Design review of a minibinder against bacterial TsaE

The binder covered a surface of TsaE, a tRNA threonylcarbamoyladenosine biosynthesis protein, made up of a phenylalanine-bearing loop, the edge of the following strand and a nearby helical patch. All structures and binding effects described here were inferred by computation, not observed.

Target sequence: MKKKNNAFTFISNSPEITKHLAKEIGAKIDKGTVIALCGDLGAGKTAFVQGLAEGLEIKAFVTSPTFIIINQYEGRLPLYHFDTYRLMSNDEMFELGYEEFFYGDGITAVEWAQKIEELLPEEYLRVELEYVGESERKITLVPYGQKNIDLIEEVKDKLIGL

Starting binder, 88 residues: HSERMNPEDRELARRIIEILEGLKEGKDPREQVKKLLEATDDLSDSLEEAKSIGLQVAMQAQGVKVRVIGRRPATPDEAIEMLRRLLR

Co-folded model of the target and the binder:
Amino acid sequence: MKKKNNAFTFISNSPEITKHLAKEIGAKIDKGTVIALCGDLGAGKTAFVQGLAEGLEIKAFVTSPTFIIINQYEGRLPLYHFDTYRLMSNDEMFELGYEEFFYGDGITAVEWAQKIEELLPEEYLRVELEYVGESERKITLVPYGQKNIDLIEEVKDKLIGL
Amino acid sequence: HSERMNPEDRELARRIIEILEGLKEGKDPREQVKKLLEATDDLSDSLEEAKSIGLQVAMQAQGVKVRVIGRRPATPDEAIEMLRRLLR
Repeated sequence: MKKKNNAFTFISNSPEITKHLAKEIGAKIDKGTVIALCGDLGAGKTAFVQGLAEGLEIKAFVTSPTFIIINQYEGRLPLYHFDTYRLMSNDEMFELGYEEFFYGDGITAVEWAQKIEELLPEEYLRVELEYVGESERKITLVPYGQKNIDLIEEVKDKLIGL
Repeated sequence: HSERMNPEDRELARRIIEILEGLKEGKDPREQVKKLLEATDDLSDSLEEAKSIGLQVAMQAQGVKVRVIGRRPATPDEAIEMLRRLLR
């Protein structure tokens, strides 16, 4: 059973602040990390991925691949951006060869990750985004595995120093 | 009359075509992606597939690799032709 003991909650009052948090993560993140983004439409999942991409030094404009399924970017590490909103079954994930990305050499960000809960690796970073006001979002970072716990602790120190 | 597109959707389809033609003319792919997102921000837009294909083409113009379930990604000419067929 997975536990949320090391969860970190952050209140963001703008997309720019959400991107800044995610940029700090992207600057520190190591290869082979899967990030599961969970939240309703408009809760900031794509803004988080845009910030992540900035931290990975990606030059292309980042947007959700909803109908495309996967966008692949080149940066400090590869970014594999999935959106499972339109996914009809987990069989389609196998058709995509998702394991190559999840267990590969880059960073995988999955929007609507709750649709594929059973396919997520044992160790990953869960990002929960919730509305708490017109411009405010509650962002909860839930690390699974020591690498992700250490990453979140390092990011917290950077944010506290601001 | 059983029309497939209302006037608003026809105008949107023309706008998407113009954006894609701009890519072929060498306009900045980043700016064309932004224009496409602005033009298609309406969640009730009945042209969801056309929006998706146009966005896919614009993302590839930036050098982004894409995967689409069950088919290869469309070329700019294929996307434009699909939209023009809808307008006929």

At the start, the binder's second helix lay against target F61, and its third ran past target T63, F67 and I68. Binder K65 and R67 paired backbones with target Q72 and I70, while binder I69 reached target E92 and L96. Each step edited the template, meaning the best design so far, and was compared with it.

Step 1, L43E+R67V+V68I, was predicted to be severely damaging, and no reliable complex emerged. Binder R67 had lain across target I70, L96 and F101, a span that valine may be too short to cover. The loop edits could also have contributed: V68 had touched target I68, though L43 had no steady partner.

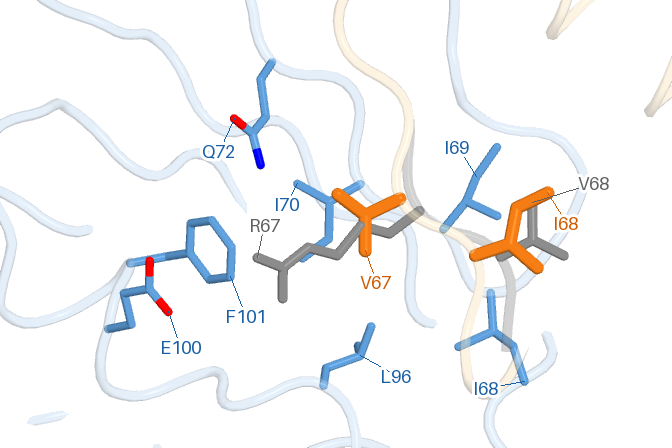
R67V and V68I near target I68, I70, L96 and F101, with old side chains gray, new ones orange and target residues blue. Dashes in these pictures mark polar contacts in a single prediction; the text goes by what most predictions agree on, which may be fewer bonds.

In step 2, E48I+V66S+R67M came out far behind in the prediction, again without a dependable pose. Isoleucine could not keep E48's salt bridge to target R86, serine offered target I68 less nonpolar surface than valine, and methionine lacked the group with which R67 hydrogen-bonded to the target L96 backbone.

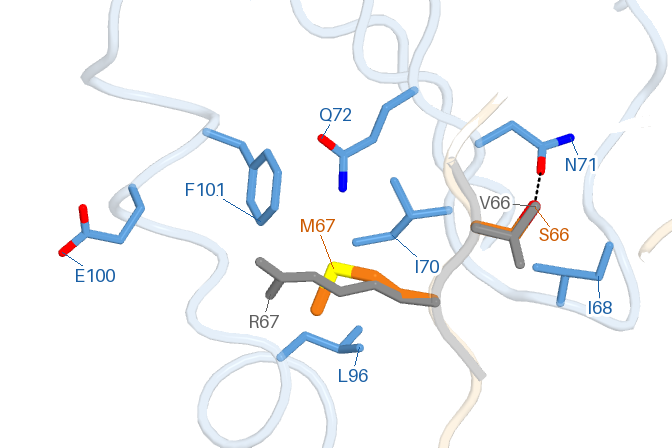
R67M and V66S near target I68, I70, L96 and F101.

Step 3, R30E+S52N+M59L, was predicted to impair binding, and its placement was uncertain. Binder R30 had hydrogen-bonded to the backbone of target K59, a role glutamate may fill poorly. The other edits reshaped side chains that had rested on target F67 (S52) and on target T63 and Y73 (M59).

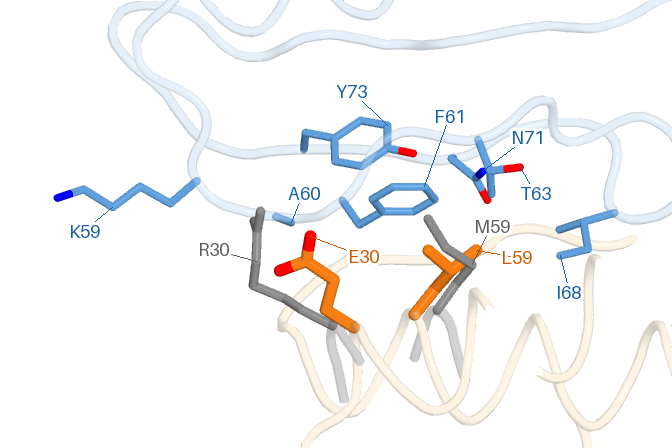
M59L and R30E near target K59, F61, T63 and Y73.

Step 4, E48Y+L55N+M59Q, was predicted to bind more weakly. N55 hydrogen-bonded to target T63, which leucine had only grazed, and Q59 to target T63, Y73 and the F61 backbone. However, Y48 touched target R86 without a salt bridge, and binder V33, Q56 and V66 lost their packing. The new polar bonds apparently did not repay those losses.

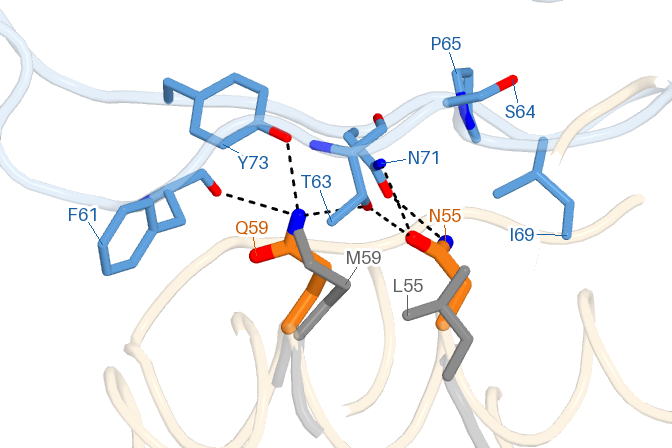
M59Q and L55N near target F61, T63 and Y73.

With K34N+S52I+Q56D, step 5 fell far behind in the prediction and yielded no trustworthy arrangement. The original residues had rested on target F61, F67 and I68, respectively. Shorter polar side chains at 34 and 56 may have covered this nonpolar surface poorly, and isoleucine at 52 may have crowded it.

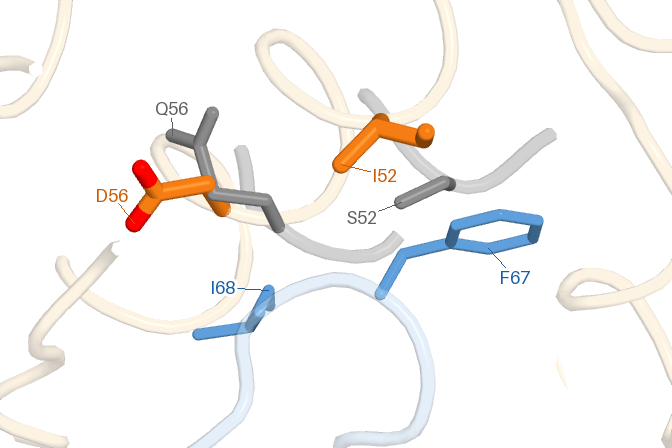
S52I and Q56D near target F67 and I68.

Step 6, M59F+R67Y, was predicted to be damaging. Y67 kept the backbone pairing and the packing on target I70 and F101, exchanging contact with target L96 for a hydrogen bond to Q72. F59 touched target T63, I68 and N71 but left Y73. Either edit could have carried the cost.

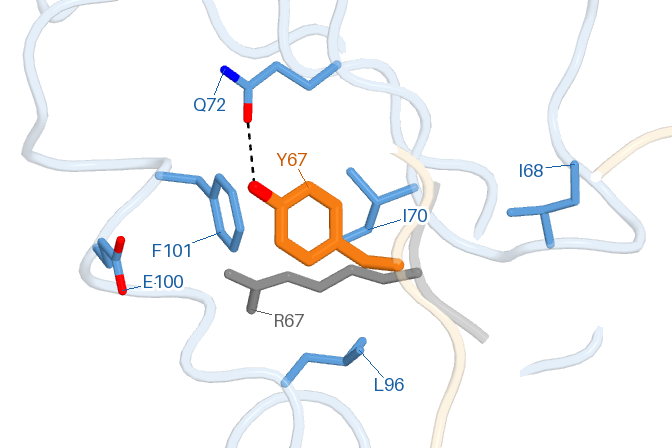
R67Y near target I70, Q72, L96 and F101.

Step 7, Q62F+R67M, was predicted to bind much more weakly, with no convincing docked structure. Binder Q62 had packed against target A60 and F61 and hydrogen-bonded to the F61 backbone. Neither replacement side chain could supply the original's hydrogen bond, a possible explanation.

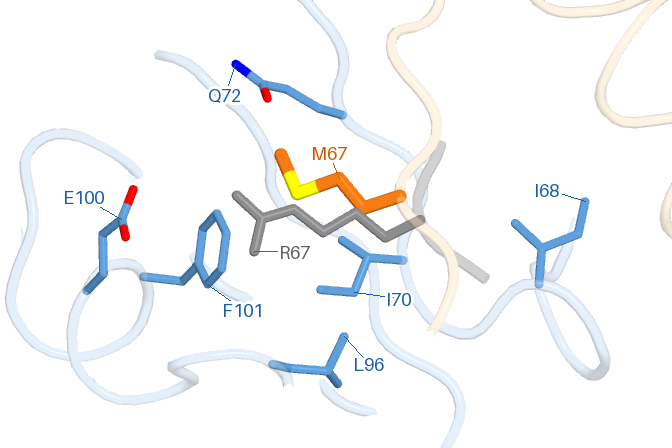
R67M near target I70, L96 and F101.

In step 8, L37F+E48I+M59V was predicted to impair binding severely, and the pose was unresolved. The edits put a bulkier group against target F61, removed the charge facing target R86 and shortened the side chain reaching target T63 and Y73. Their effects could not be separated.

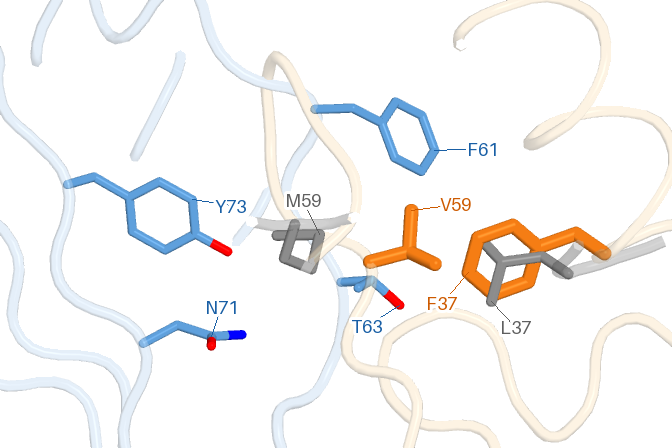
M59V and L37F, laid onto the earlier design's pose, near target F61, T63 and Y73.

Step 9, R67Y+I69L, came out far ahead in the prediction and became the template. Y67 packed on target I70, Q72 and F101 and hydrogen-bonded to Q72, with the backbone pairing intact. L69 kept isoleucine's contacts with target E92 and L96 but left target I69. Elsewhere, binder L37 reached target T63, and binder L43 reached target T66 and Y85. The tyrosine plausibly suited a site offering both nonpolar surface and a polar partner. Since it also appeared in step 6, the difference lay in keeping M59, adding L69, or both.

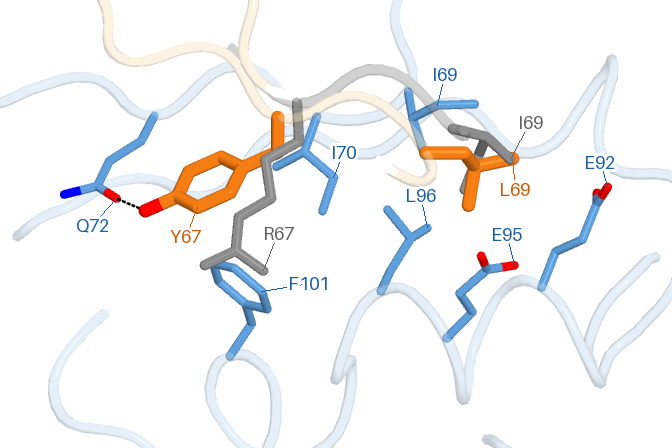
R67Y and I69L near target I70, Q72, E92, L96 and F101.

Step 10, G22A+L55Q+M82L, was predicted to improve binding and was carried forward as the template. Q55 packed on target F67 and I68, as leucine had in the preceding template. Binder positions 22 and 82 had no steady target contact before or after, and the new contacts of L37 and L43 disappeared. The interface did not explain the gain; alanine may have steadied the first helix.

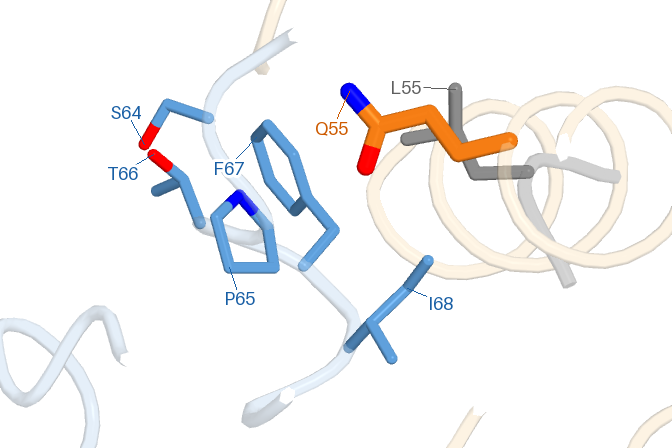
L55Q near target F67 and I68.

Step 11, R30K+E48R+Y67S, was predicted to bind more weakly. S67 still paired with target I70 but no longer reached Q72 or F101. K30 lost the hydrogen bond to the target K59 backbone, and R48 placed a positive charge beside target R86, probably turning attraction into repulsion. Binder M59 also slipped off target Y73.

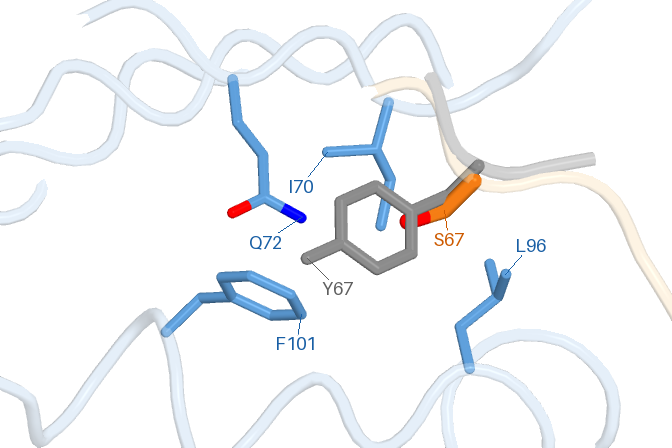
Y67S near target I70, Q72 and F101.

Step 12, K34R+D45K, was predicted to be tolerated, with essentially no change, so the template stayed. R34 lay on target F61 as lysine had, consistent with a long side chain serving there. Binder position 45 only brushed the target with either charge.

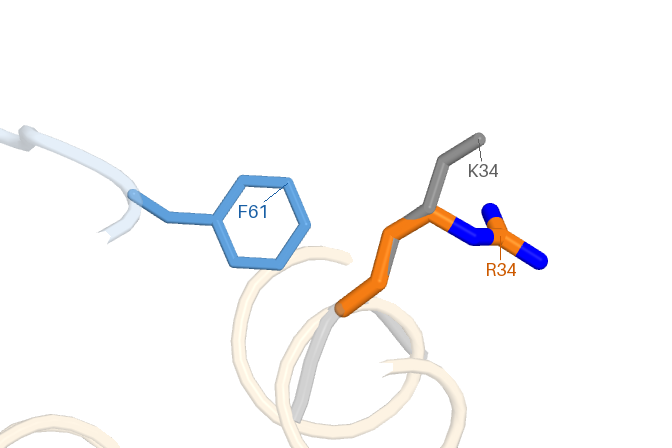
K34R beside target F61.

In step 13, M59Y+Y67K+L69I came out behind in the prediction. Y59 hydrogen-bonded to target T63 but, like F59 earlier, lost Y73. K67 packed on target I70, L96 and F101 without bonding to Q72, and binder I69 traded target L96 for target I69. Binder K51 and S52 also lost packing and a backbone hydrogen bond, respectively, at target F67, suggesting that the third helix had shifted.

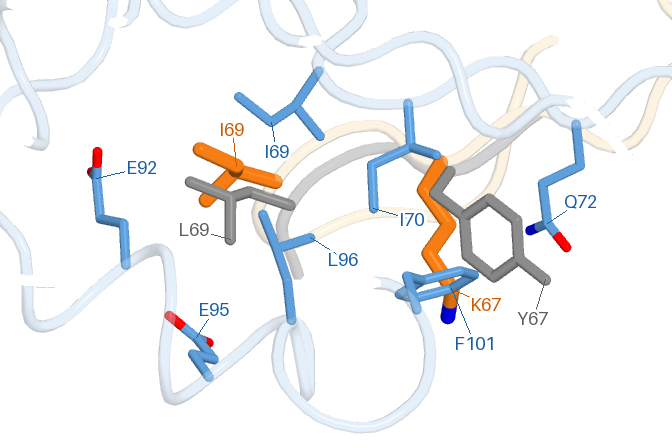
Y67K and L69I near target I69, I70, Q72, L96 and F101.

Step 14, S52D+Q55W, was predicted to impair binding. W55 added target T63 to glutamine's contacts, but D52 lost serine's hydrogen bond to the target F67 backbone, and binder R30 lost its bond to target K59. The larger ring apparently did not compensate.

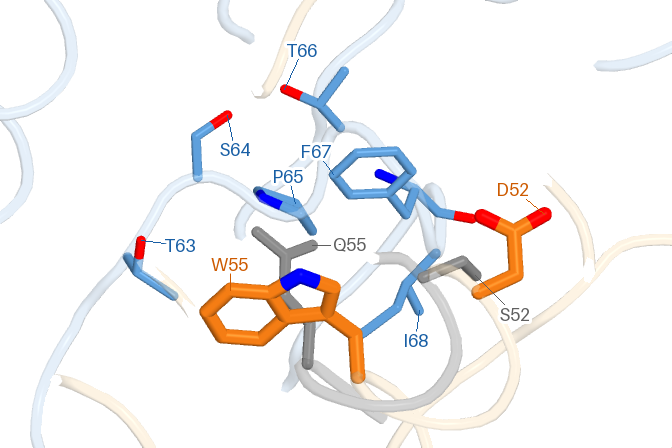
Q55W and S52D near target T63, F67 and I68.

Step 15, Q55M+Y67R, was predicted to be damaging. The restored arginine regained target L96 and formed a salt bridge with target E100, but gave up the hydrogen bond to Q72. M55 kept target I68 and lost F67. Those losses may have outweighed both the salt bridge and binder L43's new contacts with target L41, Y85 and R86.

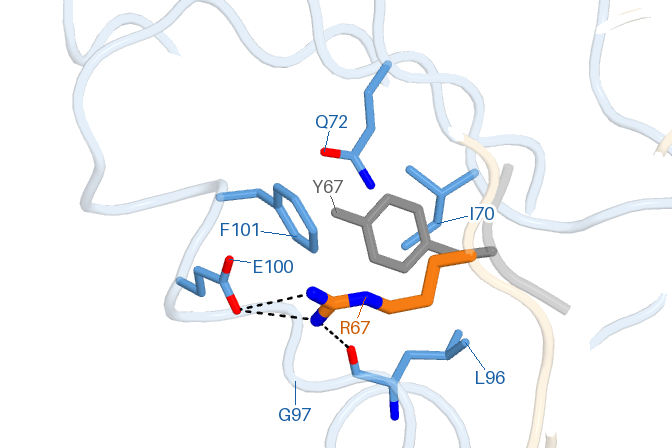
Y67R near target Q72, L96, E100 and F101.

Step 16, R30H+Y67M+L69H, was predicted to bind more weakly. M67 still covered target I70 and F101 but lacked the hydrogen bond to Q72. H30 stayed on target F61 without bonding to K59, and H69 left target L96 for target I69. Packing alone seemed insufficient to replace the lost interactions.

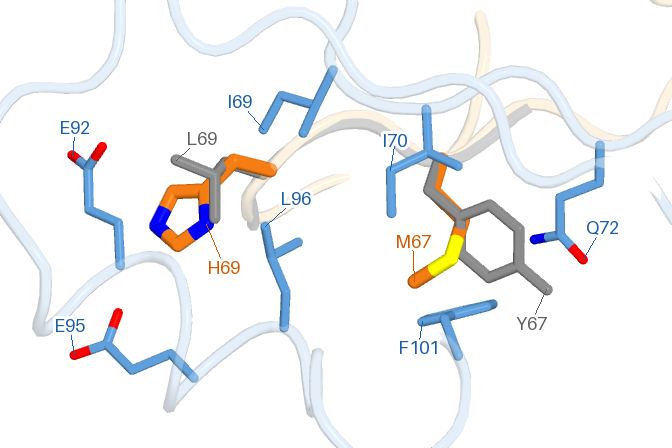
Y67M and L69H near target I69, I70, Q72, E92 and F101.

The best design was the step 10 template, carrying G22A+L55Q+R67Y+I69L+M82L. It came out far ahead of the start in the prediction, with a confidently modelled interface.

Final binder: HSERMNPEDRELARRIIEILEALKEGKDPREQVKKLLEATDDLSDSLEEAKSIGQQVAMQAQGVKVYVLGRRPATPDEAIELLRRLLR

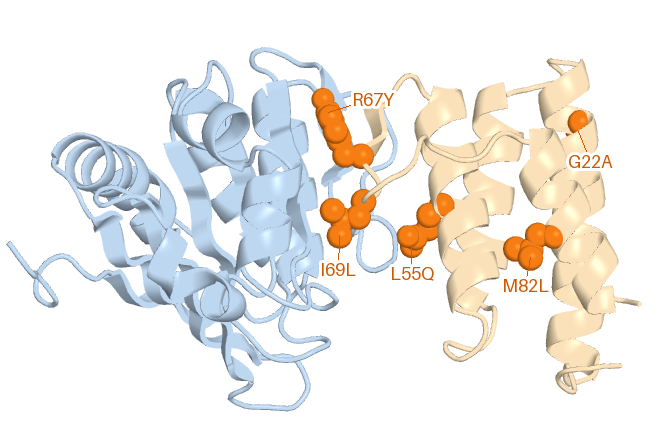
The whole final complex, with the target pale blue, the binder pale orange and side chains that differ from the start as orange spheres.

For this target, the predictions favored a binder strand paired through positions 65 and 67 with target Q72 and I70. Tyrosine at 67, covering target I70 and F101 and bonding to Q72, worked best alongside leucine at 69 against target E92 and L96. On the third helix, they favored glutamate at 48 facing target R86, a small hydrogen-bonding serine at 52 beside target F67, and flexible methionine at 59 across target T63, N71 and Y73. Glutamines at 55 and 56 covered the target F67 and I68 patch. Target F61 was enclosed by binder V33, L37 and a long side chain at 34, with binder R30 and Q62 bonding to the target loop's backbone.

The predictions disfavored designs that removed the acid at 48, replaced M59, shortened position 67 or gave up the hydrogen bonds from positions 30, 52 and 62. Added bulk or polar bonds did not reliably offset disturbed contacts elsewhere. Because every step combined edits, these preferences remained inferences about combinations, and no single residue's contribution was isolated.